# A Minibinder Against a Hyphomicrobiales Head-Tail Adaptor Protein

The surface that the binder covered on this head-tail adaptor protein from Hyphomicrobiales was largely hydrophobic, formed by a helical stretch near the N-terminus, neighbouring strands and flanking loops. All structures and binding outcomes described here were computer predictions, not measurements.

Target sequence: MSGPLLTGQIAKAIYAGFKGKLLTGQLRQQSAGGLDEYGDPTPGTVTLSPMQGFTDEYDDAYRARAGIPETDLIVNIFAQSLPAGIRPGKDDKAQFLGQWYQIRAVKTDPATALWTCQAFRIEAPAP

Starting binder, 90 residues: DDDDDDNSERIYELLSFVRRIIFRLESKLKDADDDDDDDDDEYYKKYKNILKSAKEIYKELKYLQKTGEIDEELLKSILRIVKFLLRLMQ

Backbone model:
């Protein structure tokens, strides 16, 4: 019974109240491309994962101290809303309420309650 | 030790904040019951879901307070979620 049982309980409790479509979005990930037999580039595979989350703004004092560009905001993703084994990474894209964001950096907490992403607004990526 | 005292104060303040949110949500849900329920299904579901989250968060915060298993980054994540709940209620 070692490890952070409490952190799992906190993540579960937080997510339990958001089950459903209240904050529905999606995470778009694209694998690295490869080369065909002629050495020409091939595109990577696109994976879309449903998830739940919400956006927020950085505090102005923190923006100044940490050098956060004015274009960037916080994209919080409920870790338990993602399919097993799926986690956001740099350059992945997230969508909520029709707005797309590209992820620049990802942080989390010991409970892995939220993937807290520094991100910026983009136009919808190609299908 | 100072970090422990800071986290204890932060969790106490967060408990108080969540308690106030729960009170407001219970009041809103009571008002919805007084209205025509057919017209308010989406409204009722929204606040009921938020209330469920707030109650679970409150229970876990009480557990963290009791055990002393408090981490600053975890409290930051919880605060982000509580602020989001407040925005949904507006």
């Amino acid at each position: 019974m070692s490890g952070p049982l409490l952190t799992g309980q906190i993540a579960k409790a937080i997510y339990a109240g958001f089950k459903g479509k209240l904050l529905t979005g999606q995470l778009r990930q694209q694998s690295a491309g490869g080369l065909d037999e002629y050495g020409d580039p091939t595109p990577g595979t696109v994976t879309l994962s449903p998830m739940q989350g919400f956006t927020d703004e950085y505090d102005d004092a923190y923006r100044a101290r940490a050098g956060i560009p004015e274009t960037d905001l916080i994209v919080n993703i409920f870790a338990q809303s993602l399919p097993a084994g799926i986690r956001p990474g740099k350059d992945d894209k997230a969508q909520f309420l029709g707005q797309w964001y590209q992820i620049r950096a990802v942080k989390t907490d010991p409970a892995t309650a939220l993937w807290t992403c520094q991100a910026f607004r983009i136009e919808a990526p190609a299908p | 030790d100072d970090d422990d005292d800071d986290n204890s104060e932060r969790i106490y303040e967060l408990l108080s904040f969540v308690r106030r949110i729960i009170f407001r949500l219970e009041s809103k849900l009571k008002d919805a019951d007084d209205d025509d329920d057919d017209d308010d299904d989406e409204y009722y579901k929204k606040y009921k879901n938020i209330l469920k989250s707030a109650k679970e968060i409150y229970k876990e915060l009480k557990y963290l307070q009791k055990t002393g298993e408090i981490d600053e980054e975890l409290l930051k994540s919880i605060l982000r979620i509580v602020k989001f709940l407040l925005r949904l209620m507006q």

The binder's second helix lay along the target's L6, I10, A13 and I14. Its third helix placed I81, F84 and L85 against a patch comprising the target's F18, L23, F54, F78 and L114. On either side, binder S77 hydrogen-bonded to target D109, and binder R87 formed a salt bridge with target D56. Each round mutated the binder and was compared with the running best, initially the starting design.

## The hydrophobic patch and its rim

Round 1 introduced K52S+E56D+I78L, and computed binding went down. In the second helix, K52 had made no steady contact and E56 had rested against target A13; in the third, I78 had grazed target I10 and I14. The model could not place the variant reliably, so the cost of these modest substitutions went unexplained.

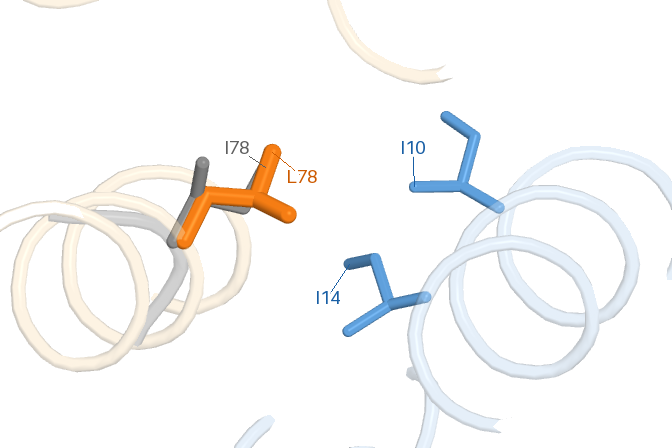
I78L near target I10 and I14, with the old side chain gray, the new one orange and target residues blue. The close-ups each come from a single predicted structure, whose polar contacts are dashed; the text goes by what most predictions agree on, which may be fewer bonds.

With K52F+R80K+I81A in round 2, the design became much less likely to bind, by the model, and its position was uncertain. Binder I81 had been nestled among target I14, F18, F54, F78 and L114, with R80 alongside on L114. Alanine would leave much of that hydrophobic space empty, a plausible cause, although the accompanying mutations could have contributed.

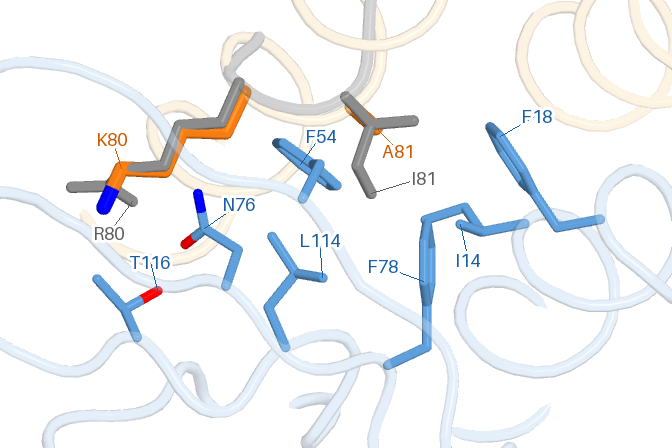
I81A and R80K, overlaid on the earlier pose, with target I14, F18, F54, F78 and L114.

Round 3, E73D+F84Y, left computed binding about level, and neither mutation was kept. The shorter aspartate only brushed target T108 and D109, where glutamate had leaned on D109. Tyrosine retained target F18 and F54 but exchanged L23 for F78, and the R87 salt bridge disappeared. Position 84 apparently had room for a hydroxyl on its ring.

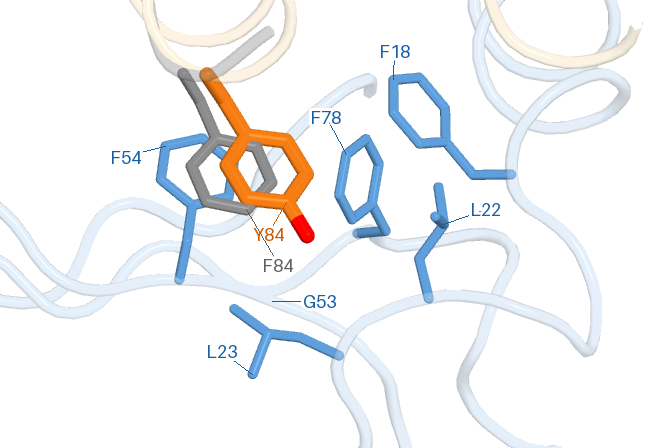
F84Y beside target F18, L23, F54 and F78.

Computed binding fell steeply with S77V+R80T in round 4, and no dependable complex emerged. Valine lacks the hydroxyl that serine could offer target D109, while threonine is much shorter than the arginine that had reached target L114. Either loss might have mattered, and both new side chains are β-branched, which helices tend to disfavor.

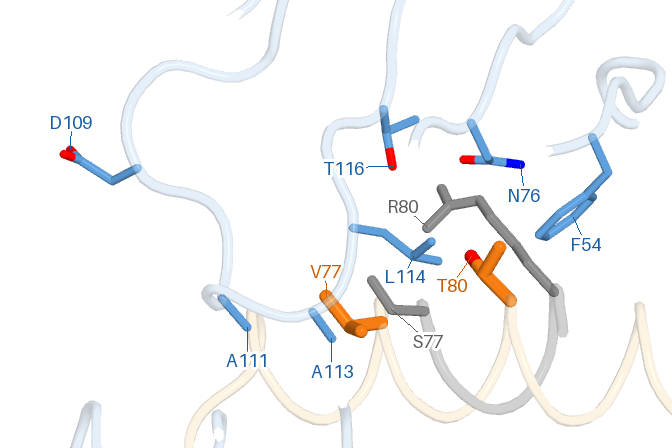
R80T and S77V near target F54, D109 and L114.

In round 5, K52Q+E56W+E73V also sent computed binding sharply down, leaving the binding mode unresolved. Tryptophan may have been too bulky where binder E56 had met target A13, and valine replaced the glutamate that had touched target D109. The effects could not be separated.

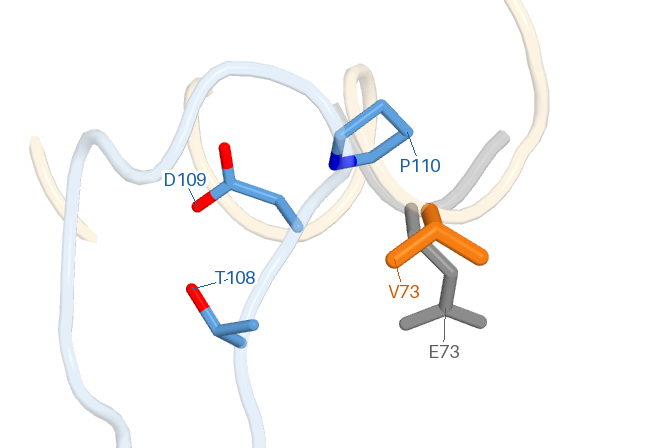
E73V, overlaid on the earlier pose, beside target T108, D109 and P110.

## The face of the second helix and position 84

S53G, tested alone in round 6, made no appreciable difference to computed binding and was set aside. The serine had only skimmed target I14, G17 and F18, and glycine just reached A13, suggesting that the side chain contributed little. Binder F84 meanwhile shifted from target L23 to L22.

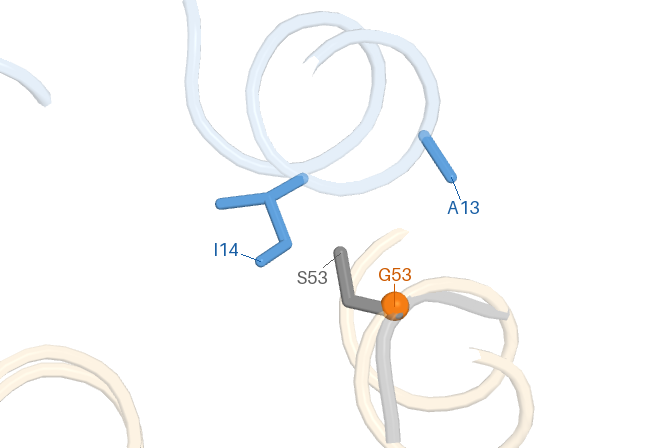
S53G near target A13 and I14, with the old binder overlaid on the new pose.

Round 7 combined L64F+F84K, which the model judged far less likely to bind and could not dock with certainty. Binder L64 had contacted target I10, and F84 had covered target F18, L23 and F54. Burying a lysine charge among such residues would be costly, though the larger side chain at 64 might also have interfered.

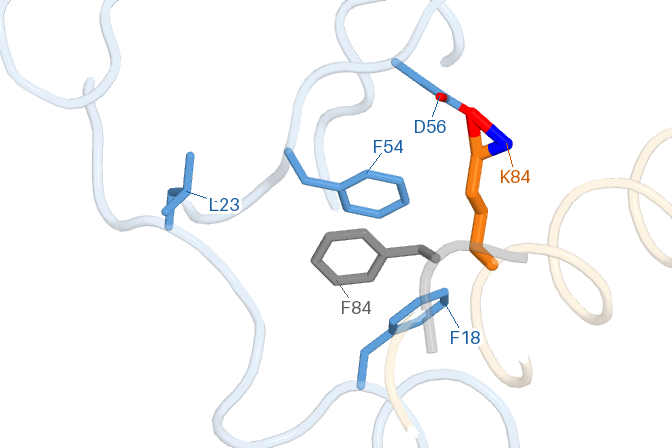
F84K with target F18, L23, F54 and D56.

Computed binding held steady when round 8 introduced K52E, which was not retained. Neither residue made a lasting contact, consistent with the indifference to charge reversal. Binder F84 again traded target L23 for L22.

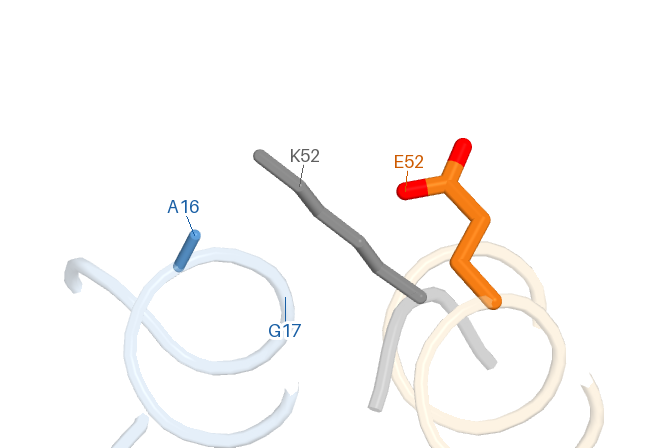
K52E near target A16 and G17.

Round 9 paired S53G+E60V, and computed binding went up, making this the running best. Valine kept the glutamate's contact with target I10, glycine lay lightly against target G17 and F18, and binder I57 gained a contact with F18. Since S53G alone had been neutral, the gain pointed to E60V, by itself or together with the glycine. A nonpolar side chain probably suited the target's isoleucine better than a carboxylate did.

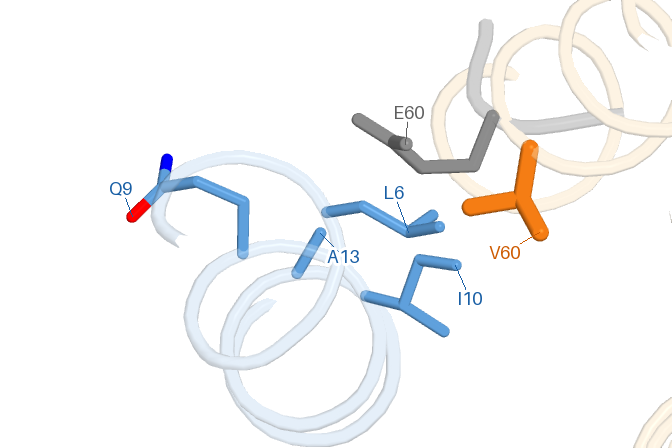
E60V with target L6, Q9, I10 and A13.

The single mutation F84M in round 10 made the design more likely to bind, by the model, and was carried forward. Phenylalanine had by then been resting on target L22 and F54, whereas methionine reached F18, L23, F54 and F78. Binder L88 also engaged target L23, although I57 lost F18. The flexible, nonpolar methionine may have followed the contours of the patch better than a rigid ring.

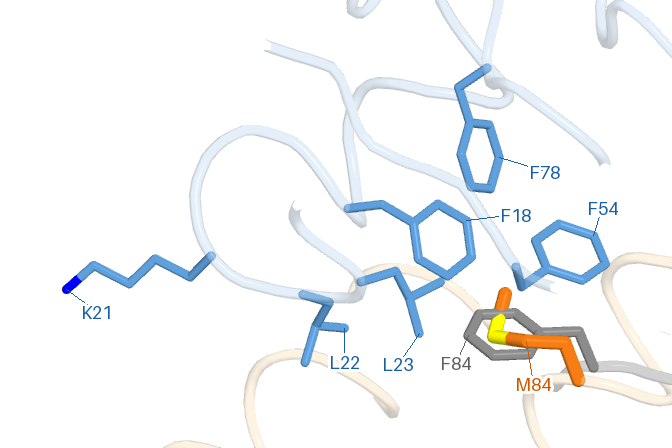
F84M among target F18, L22, L23, F54 and F78.

## The first helix and the third-helix contacts

Round 11 tested L25A in the first helix, with essentially unchanged computed binding, and leucine was retained. Neither side chain engaged the target. Elsewhere, binder N49 picked up target K21, while M84 lost target F78 and L88 lost target L23, with no evident net effect.

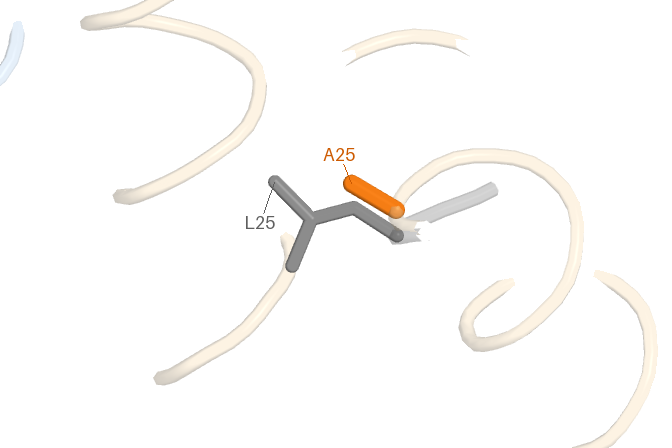
L25A, with no target residue close enough to be drawn.

A large drop in computed binding followed Y63F+L74M+R80S in round 12, for which no credible placement was found. Binder Y63 had touched target P4 and I10, L74 had met target A111, and R80 had lain across target F54 and L114. Every replacement of R80 had now accompanied a large loss, hinting that its long side chain helped cover the patch, but none had been tested alone.

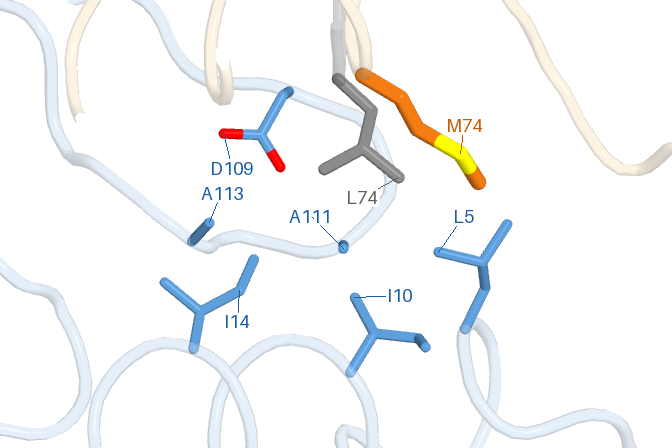
L74M, overlaid on the earlier pose, near target L5, I10, D109 and A111.

Round 13, L64S+I81M+L88D, likewise yielded a design far less likely to bind, by the model, with an uncertain orientation. Binder L64 had been only marginally in contact with target I10, but I81 had sat against target F18, F54, F78 and L114, and L88 against target L23. Methionine may have fitted the central site poorly, or aspartate may have been unwelcome beside a leucine.

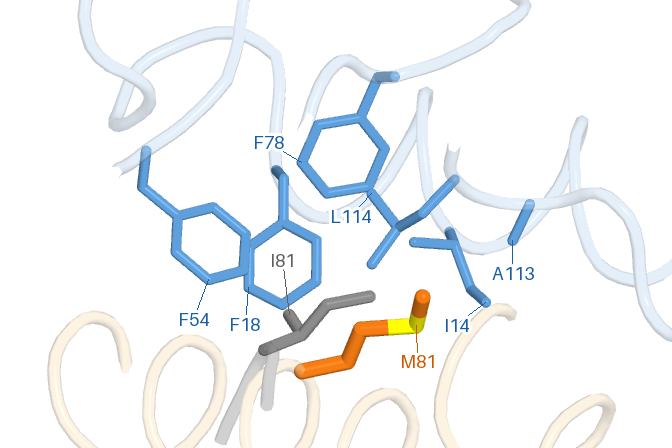
I81M among target I14, F18, F54, F78 and L114.

## Around target G17 and K21, and the outer positions

D34N+K52S+E56S raised computed binding in round 14 and passed into the running best. Position 34, in the first helix, remained out of contact. Binder K52 and E56 had simply touched target G17 and A16, respectively; both serines now hydrogen-bonded to the backbone of G17, and S52 also bonded to target K21. Binder G53 added a backbone-to-backbone hydrogen bond with G17, N49 met target K21 and I57 regained target F18, while M84 lost target F78.

Small residues probably let the helix approach the exposed backbone of the target's glycine. No single mutation could be credited, however, and K52S had been part of the unfavorable combination in round 1, so its value may have depended on its neighbours.

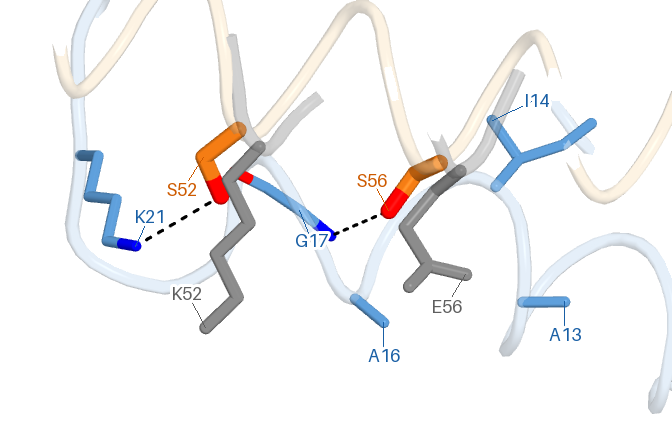
E56S and K52S beside target A13, A16, G17 and K21.

In round 15, E9R+E13R left the design about as likely to bind, by the model, and was not adopted. These first-helix positions made no steady target contact with either charge, which probably explained the tolerance.

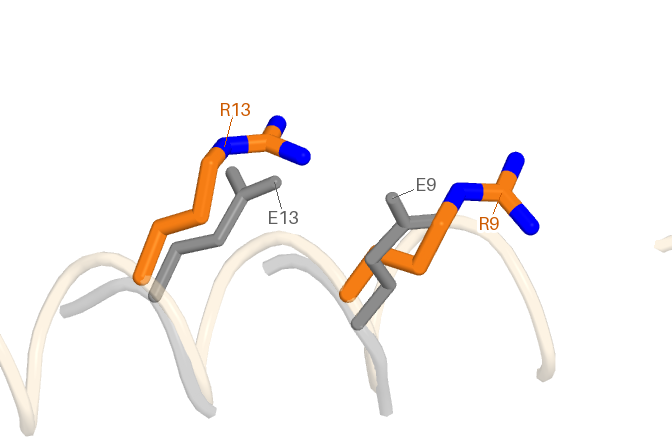
E9R and E13R, with no target residue close enough to be drawn.

Round 16 made the single mutation N49M, and computed binding dropped markedly. The second-helix asparagine had rested against target K21 and L22. The binder now adopted a different pose, with methionine against target G3, L6, T7 and P110. The longer, nonpolar side chain may have fitted the original site badly or favored a competing one, but the contacts did not establish which.

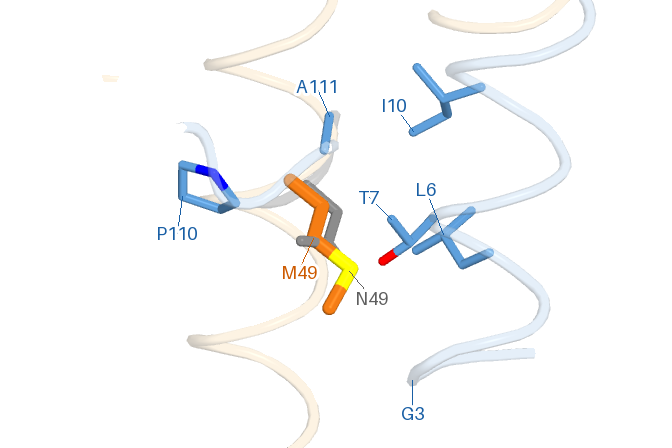
N49M near target G3, L6, T7 and P110, with the old binder overlaid on the new pose.

Computed binding scarcely moved with D5E+V18I+D37A in round 17, and the running best stood. These positions, in the first helix and a loop, stayed clear of the target before and after. Binder I57 lost its contact with target I14, without apparent consequence.

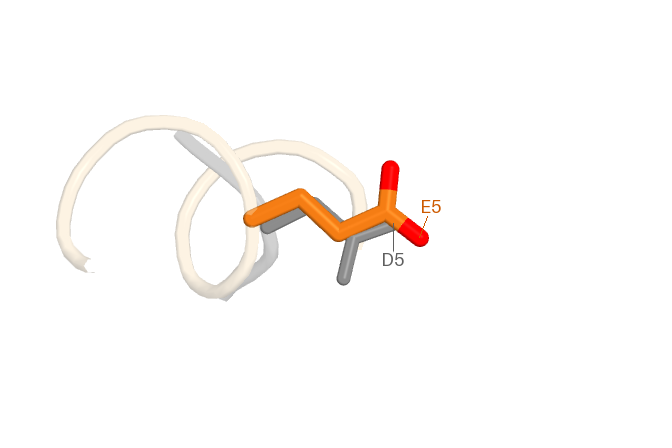
D5E, with no target residue close enough to be drawn.

Round 18 introduced N49E+S52K+M84F, and computed binding declined. Glutamate only grazed target G17 and L22, where asparagine had lain against K21 and L22. Lysine still touched target G17 but lacked the serine's hydrogen bonds. Phenylalanine contacted target L23 and F54 just as methionine had, and binder S77 gained contact with target D109. The decline was consistent with the lost hydrogen bonds and with the preference for methionine in round 10, without isolating either.

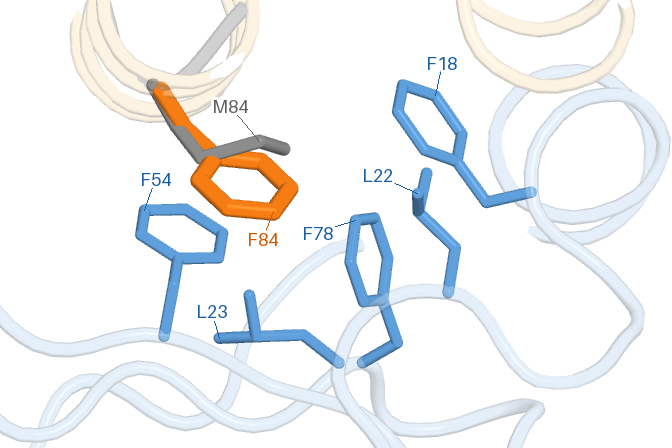
M84F among target F18, L22, L23, F54 and F78.

## The interface as a whole

The best design overall was that of round 14, carrying D34N+K52S+S53G+E56S+E60V+F84M. By the model, it was far more likely to bind than the starting design, and its interface was predicted with confidence.

Final binder: DDDDDDNSERIYELLSFVRRIIFRLESKLKDADNDDDDDDDEYYKKYKNILSGAKSIYKVLKYLQKTGEIDEELLKSILRIVKMLLRLMQ

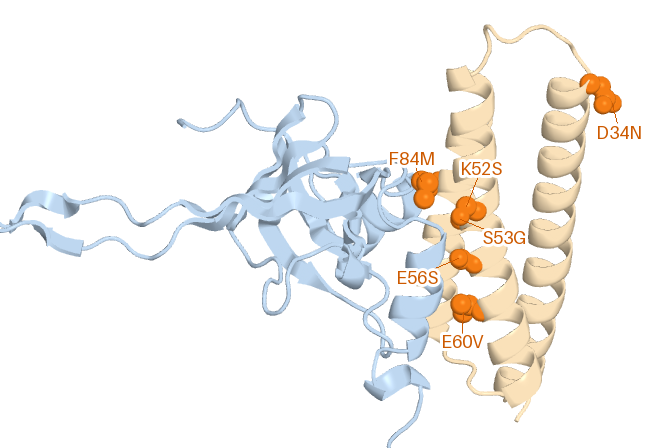
The final complex, with the target pale blue, the binder pale orange and the side chains that differ from the start as orange spheres.

The predictions favored a hydrophobic centre on the binder's third helix: I81 against target F18, F54, F78 and L114, supported by L85, L88 and a flexible methionine at 84. Around it, binder R80 covered target F54 and L114, S77 hydrogen-bonded to target D109, and R87 engaged the target's D56 and T55 backbone. On the second helix, they favored nonpolar I57 and V60 against the target's helical surface, small hydrogen-bonding S52, G53 and S56 against target G17, and asparagine at 49 beside target K21 and L22.

The clearest single change to avoid was methionine at 49. The predictions also argued against replacing I81, shortening R80, removing the S77 hydroxyl, adding bulk at 56 or placing charge at 84 or 88, although each of these was tested only in combination. The first-helix positions that were mutated lay away from the target and offered no computed gain on their own.